User: The target is 5-carboxymethyl-2-hydroxymuconate isomerase, or possibly one domain of it, and the binder is a nanobody.

Target sequence: MPNLTIFIQAEKMPPEANLAELTERCTRLCTDVLQAALDNVHVIYVAARQGRGHPAYAEIKFRLEPLRTPSVMDAFMARLDEAIKRHTGLTARIRCFGYPAPAIYARN

Starting design: QLQLVESGGGLVQAGGSLRLSCTASGSTRAMGWFRQGPGKEREFVAVILVGISSTYYVDSVKGRFTISRDNAKNTLYLQMNSLKSEDTAVYYCAARSAPSETADYWGKGTRVTVSS

The two are predicted to dock like this:
Amino acid sequence: MPNLTIFIQAEKMPPEANLAELTERCTRLCTDVLQAALDNVHVIYVAARQGRGHPAYAEIKFRLEPLRTPSVMDAFMARLDEAIKRHTGLTARIRCFGYPAPAIYARN
Amino acid sequence: QLQLVESGGGLVQAGGSLRLSCTASGSTRAMGWFRQGPGKEREFVAVILVGISSTYYVDSVKGRFTISRDNAKNTLYLQMNSLKSEDTAVYYCAARSAPSETADYWGKGTRVTVSS
């Protein structure tokens, strides 16, 4: 963690060059704002069929840490929204789900 | 292992000022202050994100407290102005280590007492 999944309506999926730039920006947000080690950052794009709401949905799962405060998370979400808009032209629904370390079971 | 050493606590009259310091033994990605008042849970006070120099505060200290950092000395500061009796607490330095580690580190704390 952090694991960032961005669901994008398939018909509005941006070109690969835009996704590469968005991935670089999201990676920097995770390392600079969420204070994540680079090797723990994962970004995945999923082509989706939109049923209702925004054409994109961004979900981040992260470990709760003392220095990942509500204010830090608000800043992360604002900058993620800006990055998604800049590189896709879309507004995404953004949700961040934090987990205490003992509740995370992991391999790889 | 990262070590954090706080200093600067003491007794001060309401309305007064104190400056807390915390020296880290190594590189950090973020540093912050937490406090625990008598009979209370530990609460967040302020954080600085070292790489981008962004700062965040709990609402109750905004405008009165300033967090800053001397990168060359790996030293975190908390300038506390206009102190109130509710600021009485043990203040703890916390840090997140360099990017290759995920552990958080805590100092032993420094006591601040604000007399009315």

How does this design sit on the target?

Reply: All the structures and binding outcomes here are computed predictions, not measurements. Numbering runs sequentially along each chain and follows no antibody scheme.

The binder's Arg29, Ala30, Leu49 and Arg96 gather around Gln35 in one target loop. On another loop, Arg96 forms a salt bridge with target Glu65, while binder Phe34, Phe44, Val47, Asp104 and Trp106 cover target Pro66, Leu67 and Thr69. Binder Ile52 rests on target Asp32 in one helix. Along another, binder Tyr56 lies against target Ser71, Val72 and Ala75, and binder Ser54 hydrogen-bonds to target Arg79.

Each round makes substitutions in the binder and is compared with the working design, the best so far.

User: Do Ala30Ser and Ala98Asp together disrupt association with the target?

Reply: Yes, association is predicted to suffer, so the starting design stays. Ser30 rests against target Gln35 as alanine does, and position 98 has no stable contact either way. Binder Val50 and Pro99 pick up contacts, but Arg96 loses its packing and hydrogen bond with target Gln35. That loss may matter, though neither substitution can be blamed alone.

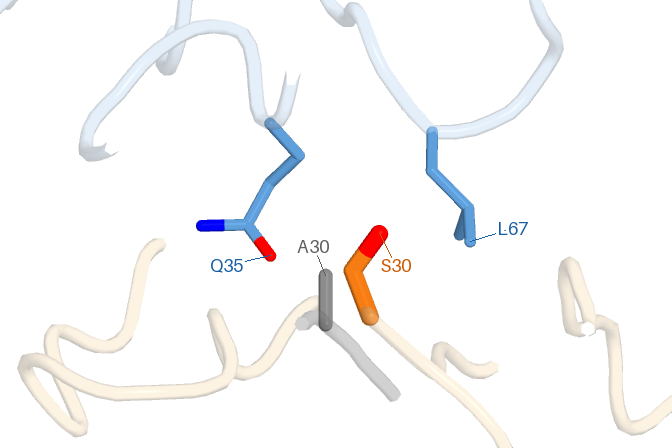
Ala30Ser is shown near target Gln35 and Leu67, with the old side chain gray, the new one orange and target residues blue. Dashes in these pictures mark polar contacts in a single prediction; some don't hold up in repeat predictions, and the text doesn't count them.

User: Is Ser100Pro expected to enhance or reduce affinity?

Reply: It is expected to enhance affinity, and it enters the working design. Neither serine nor proline keeps a steady hold on the target, so contacts do not explain the gain. Proline restricts the backbone and might favor a useful loop shape.

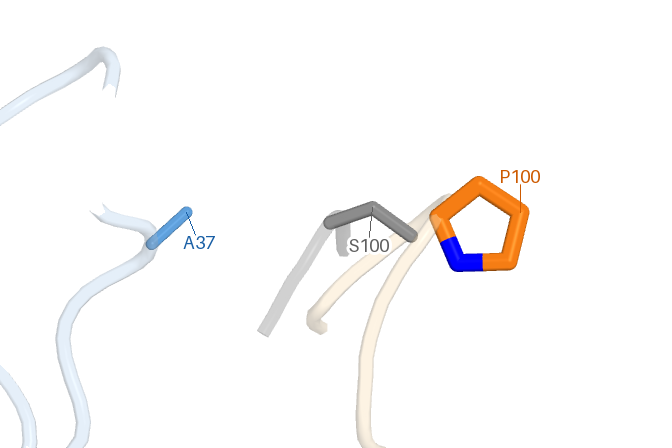
Ser100Pro is shown with target Ala37.

User: Does the variant with Ile52Leu and Arg96Tyr lose or gain affinity?

Reply: It loses a great deal of predicted affinity and is dropped. In the working design, Ile52 meets target Asp32, and Arg96 links the backbone of target Gln35 to the charge of target Glu65. The variant cannot be placed reliably, so its contacts are unknown. Tyrosine cannot form that salt bridge, a plausible cause, but Leu52 may contribute.

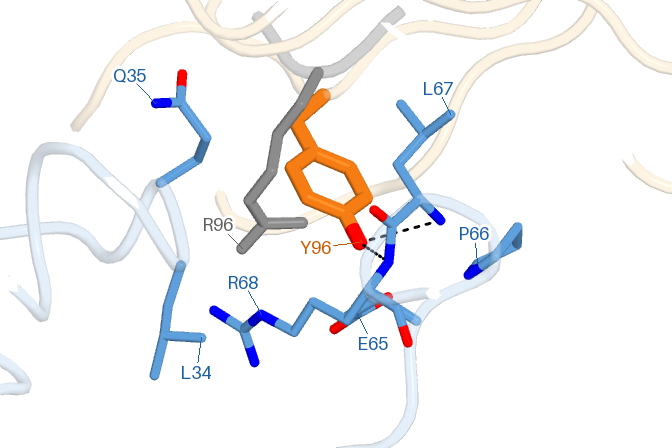
Arg96Tyr is shown among target Gln35, Glu65, Leu67 and Arg68.

User: Could Gly32Trp with Ile52His cost the binder some of its grip?

Reply: Yes, the modelled grip loosens sharply, and neither is kept. Binder Gly32 only grazes target Leu67, while Ile52 leans on target Asp32. No dependable arrangement emerges after the change. Tryptophan may be too large for a place held by glycine, although its effect cannot be separated from the histidine's.

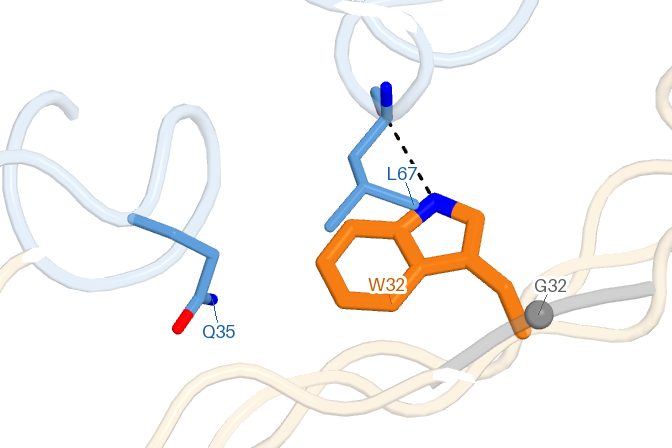
Gly32Trp is shown beside target Gln35 and Leu67.

User: Classify Ser53Asp with Arg96Asn as affinity-enhancing, affinity-reducing or neutral.

Reply: Strongly affinity-reducing in the prediction, so the pair is discarded. Binder position 53 has no lasting contact before or after. The short, neutral Asn96 merely brushes target Gln35, Glu65 and Leu67, without arginine's salt bridge or hydrogen bond. Binder Arg29 and Val50 gain hydrogen bonds to target Gln35, apparently too little to compensate. The contacts point to position 96, but this round does not isolate it.

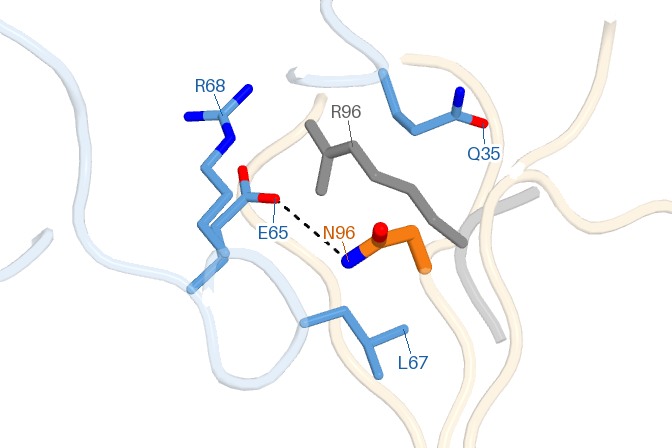
Arg96Asn is shown with target Gln35, Glu65, Leu67 and Arg68.

User: Do Pro99Gly and Thr102Asp disrupt association?

Reply: No, they are predicted to promote it, and both join Pro100 in the working design. Thr102 only skims target Gln35 and Ala37, whereas Asp102 forms a salt bridge with Arg63 on a target strand. Gly99 lightly touches target Ala37, where proline has no stable contact, and binder Arg29 gains packing on target Ala36. The charge pairing could help, as could a freer backbone at position 99, so the credit belongs to the pair.

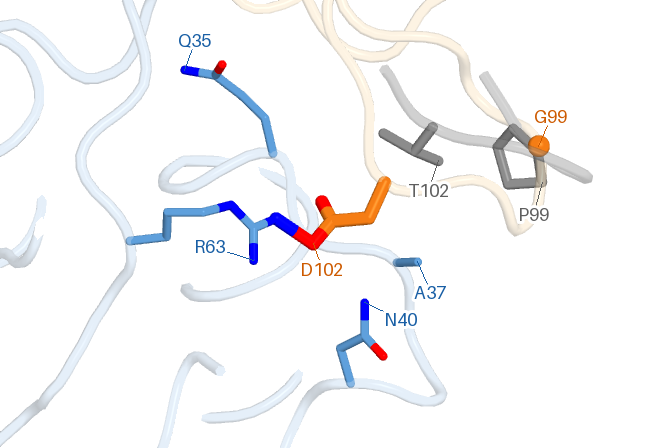
Thr102Asp and Pro99Gly are shown with target Gln35, Ala37, Asn40 and Arg63.

User: Should Asp104Glu be affinity-enhancing or affinity-reducing?

Reply: It is expected to be neither, so Asp104 stays. Aspartate sits against target Pro66. The longer glutamate also reaches target Glu65 and Leu67 and hydrogen-bonds to the Leu67 backbone. Both acids lie near the negative charge of Glu65, however, and the extra contacts bring no clear benefit.

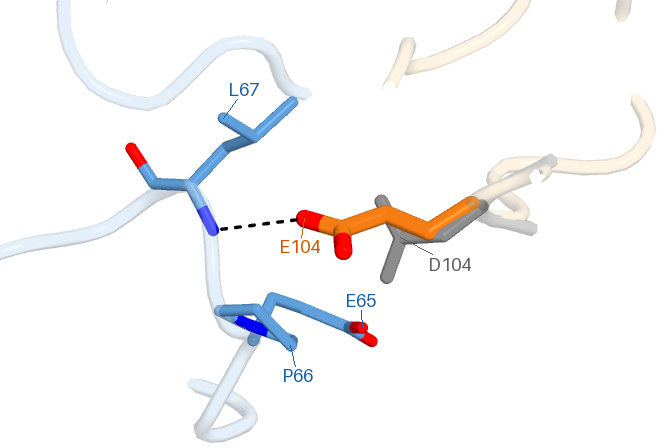
Asp104Glu is shown beside target Glu65, Pro66 and Leu67.

User: Does Val47Ile lose or gain affinity relative to the working design?

Reply: Neither gain nor loss is predicted, and Val47 remains. Valine contacts target Leu67, and isoleucine keeps that contact while extending to target Val72. This hydrophobic patch seems to accept an extra carbon without rewarding it.

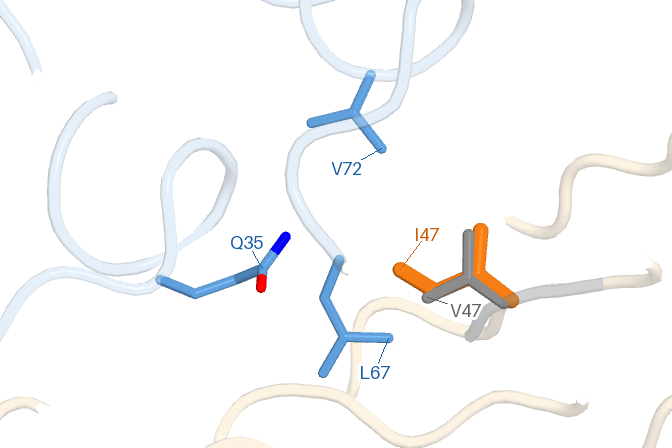
Val47Ile is shown with target Gln35, Leu67 and Val72.

User: Could Ala30Gln weaken the binder's grip?

Reply: Yes, the computed grip loosens greatly, so Ala30 is retained. Alanine's methyl group nestles against target Gln35, while the glutamine variant has no trustworthy placement. A long polar side chain may crowd this spot, though there are no new contacts to confirm that.

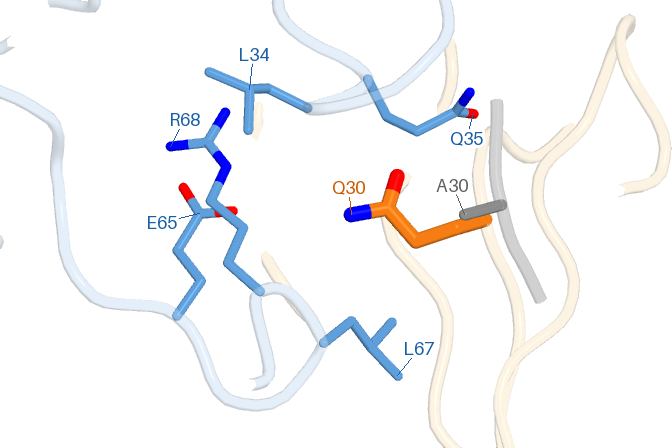
Ala30Gln is shown among target Leu34, Gln35, Glu65 and Leu67.

User: How would you classify Gly32Tyr: enhancing, reducing or neutral?

Reply: It is predicted to reduce affinity severely, and Gly32 stays. Where glycine hardly reaches target Leu67, tyrosine packs against target Gln35, Leu67 and Val72 and hydrogen-bonds to Gln35 and the Leu67 backbone. Yet binder Arg29, Phe34 and Val47 lose their respective contacts with target Ala36, Pro66 and Leu67. The ring probably makes room for itself by displacing its neighbors, which also fits the earlier variant containing Trp32.

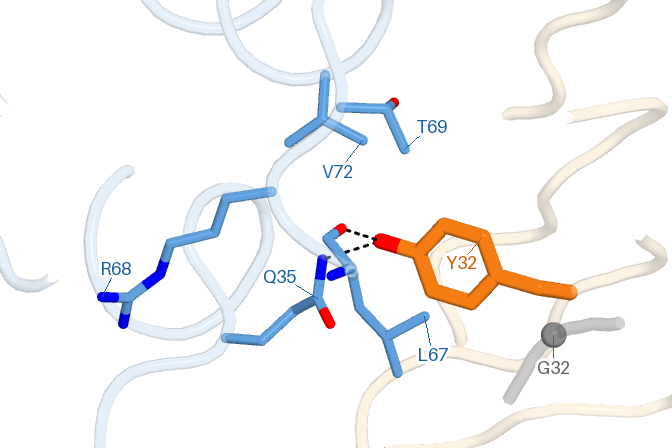
Gly32Tyr is shown with target Gln35, Leu67, Thr69 and Val72.

User: Does Asp102Ile disrupt association with the target?

Reply: Yes, modelled association weakens, so Asp102 is kept. Isoleucine trades the salt bridge with target Arg63 for packing on target Ala37. Either the lost charge or a bulky hydrophobic group in polar surroundings could be responsible, and this substitution changes both at once.

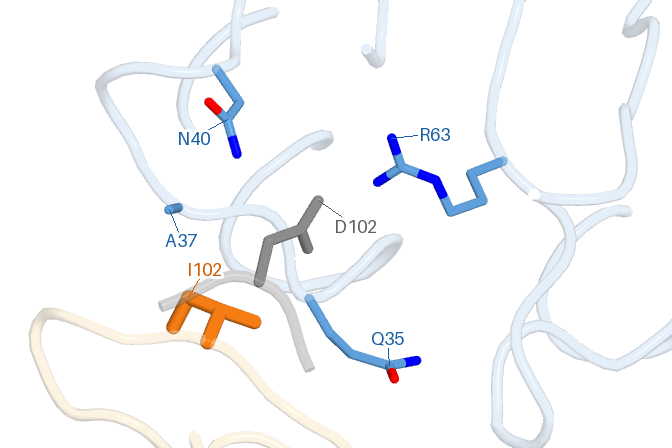
Asp102Ile is shown near target Gln35, Ala37, Asn40 and Arg63.

User: Is Arg96Asn on its own expected to enhance or reduce affinity?

Reply: It is expected to reduce affinity greatly and is set aside. Asparagine manages a hydrogen bond to target Glu65, but gives up the salt bridge, the packing and the bond to the backbone of target Gln35. New contacts from binder Ala30 and Val50 do not make up for it. Arginine's length and charge seem valuable here, even with the positive target Arg63 and Arg68 nearby.

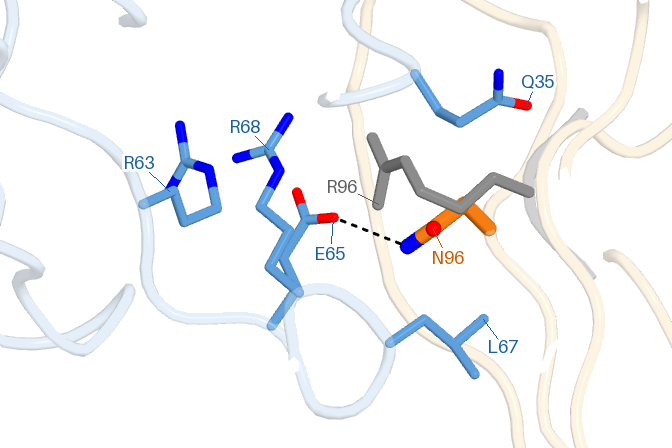
Arg96Asn is shown among target Gln35, Arg63, Glu65 and Arg68.

User: Does the Tyr56Met variant lose or gain affinity?

Reply: It loses predicted affinity, so Tyr56 stays. Tyrosine spans Ser71, Val72 and Ala75 on the target helix, and methionine misses Ala75. Binder Arg29, Val47 and Leu49 also lose packing, despite new hydrogen bonds to target Gln35 and a salt bridge from binder Asp102 to target Arg68. A broad, rigid ring may seat the binder on this helix better than a flexible chain.

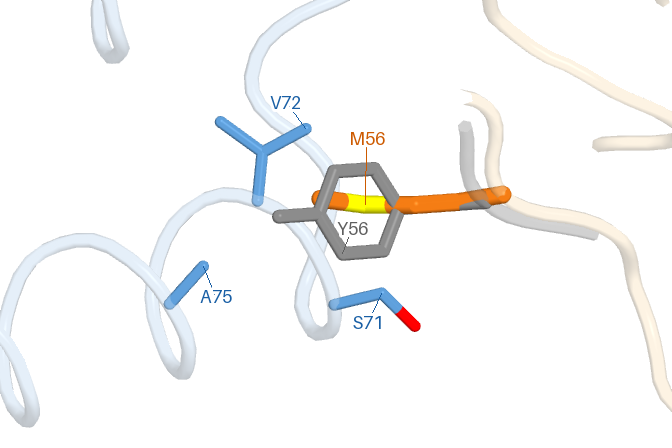
Tyr56Met is shown against target Ser71, Val72 and Ala75.

User: Could Arg96Leu cost the binder some grip?

Reply: Yes, the predicted grip is far looser, and Arg96 remains. The variant has no reliable bound position to inspect. Leucine's side chain can supply neither the salt bridge to target Glu65 nor the hydrogen bond to target Gln35, so hydrophobic bulk appears to be no better a stand-in than a short polar group.

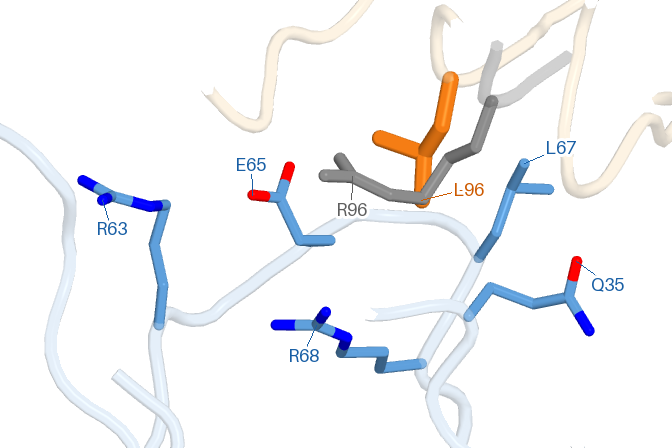
Arg96Leu is shown with target Gln35, Arg63, Glu65 and Leu67.

User: Classify Arg29Tyr as affinity-enhancing, affinity-reducing or neutral.

Reply: Affinity-reducing, as computed, so it is not carried forward. Arginine lies along target Gln35 and Ala36, whereas tyrosine meets Gln35 and Ala37. Binder Ala30 and Val50 gain backbone hydrogen bonds, but Arg96 shifts its packing to target Leu67 and loses its salt bridge with target Glu65. The harm may therefore be indirect, passing through Arg96.

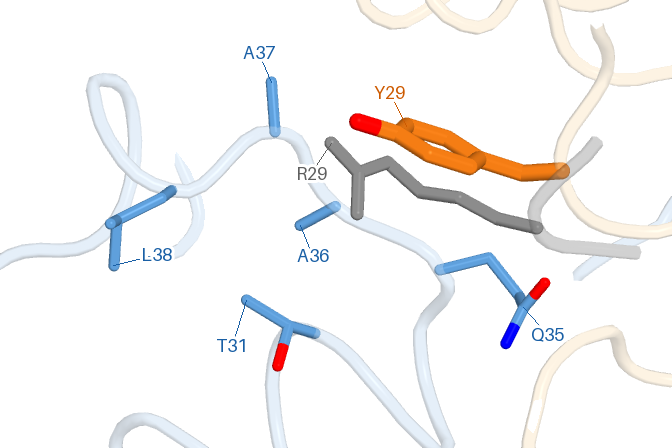
Arg29Tyr is shown beside target Gln35, Ala36 and Ala37.

User: Does Gly51Ala disrupt the binder's association?

Reply: No, association is predicted to improve, and Ala51 joins the working design. Glycine has no consistent contact, while alanine's methyl group rests on Asp32 in the target helix. It probably fills a small gap, and it may also steady the binder's loop, since alanine allows fewer backbone shapes than glycine.

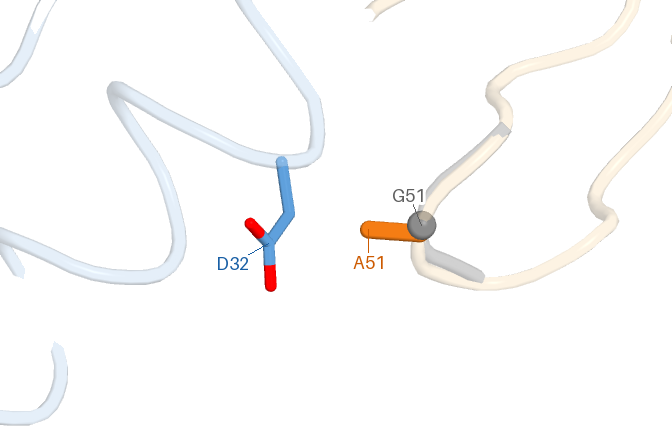
Gly51Ala is shown next to target Asp32.

User: Is Asp102Ser expected to raise or lower affinity?

Reply: It is expected to do neither, so the working design keeps Asp102. Aspartate now makes a hydrogen bond to target Asn40, plus a backbone hydrogen bond and a salt bridge with target Arg63. Serine only grazes target Gln35 and Ala37, so the contacts do not explain the tie. The salt bridge looks dispensable, which suggests that isoleucine's drawback is its bulk or hydrophobicity.

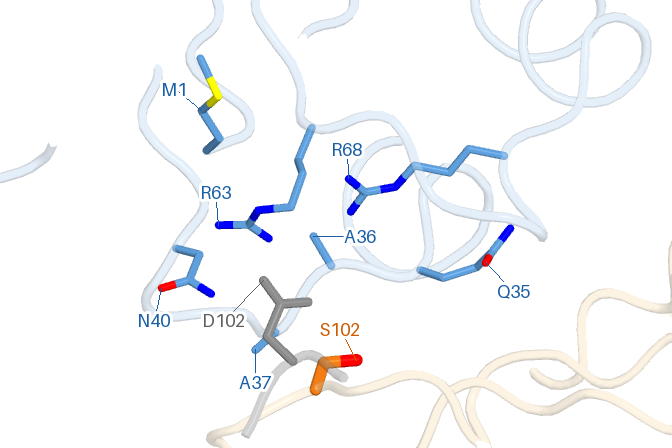
Asp102Ser is shown with target Gln35, Ala37, Asn40 and Arg63.

User: Which design is best overall?

Reply: It is the one carrying Gly51Ala, Pro99Gly, Ser100Pro and Thr102Asp. Its predicted binding is far better than the starting design's, and its interface is modelled with confidence.

Final design: QLQLVESGGGLVQAGGSLRLSCTASGSTRAMGWFRQGPGKEREFVAVILVAISSTYYVDSVKGRFTISRDNAKNTLYLQMNSLKSEDTAVYYCAARSAGPEDADYWGKGTRVTVSS

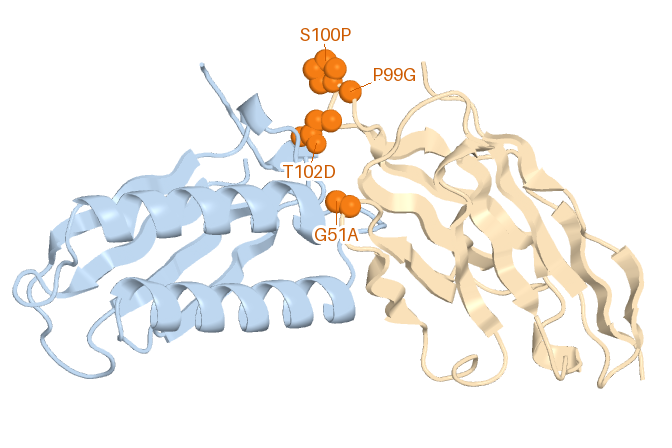
The whole final complex is shown with the target pale blue, the binder pale orange and the side chains that differ from the start as orange spheres.

User: What does this target want from a binder?

Reply: The predictions favor a close fit around target Gln35 and the loop from Glu65 to Thr69. Binder position 96 calls for arginine, long and positive enough to lie against Gln35 and pair with Glu65. Arginine is also preferred to tyrosine at binder position 29, and tyrosine to methionine at 56, against the helix. Binder Phe34, Phe44, Leu49 and Trp106 supply packing and Ser54 a hydrogen bond, though their alternatives are untested.

Small changes around this core are favored: alanine at binder position 51, proline at 100, and glycine at 99 together with aspartate at 102. Serine serves about as well at 102, as do isoleucine at 47 and glutamate at 104.

The predictions argue against replacing binder Arg96, enlarging Ala30, putting an aromatic ring in place of Gly32, or placing a bulky hydrophobic residue at 102. Added contacts are no guarantee of better predicted binding, especially when they displace existing ones.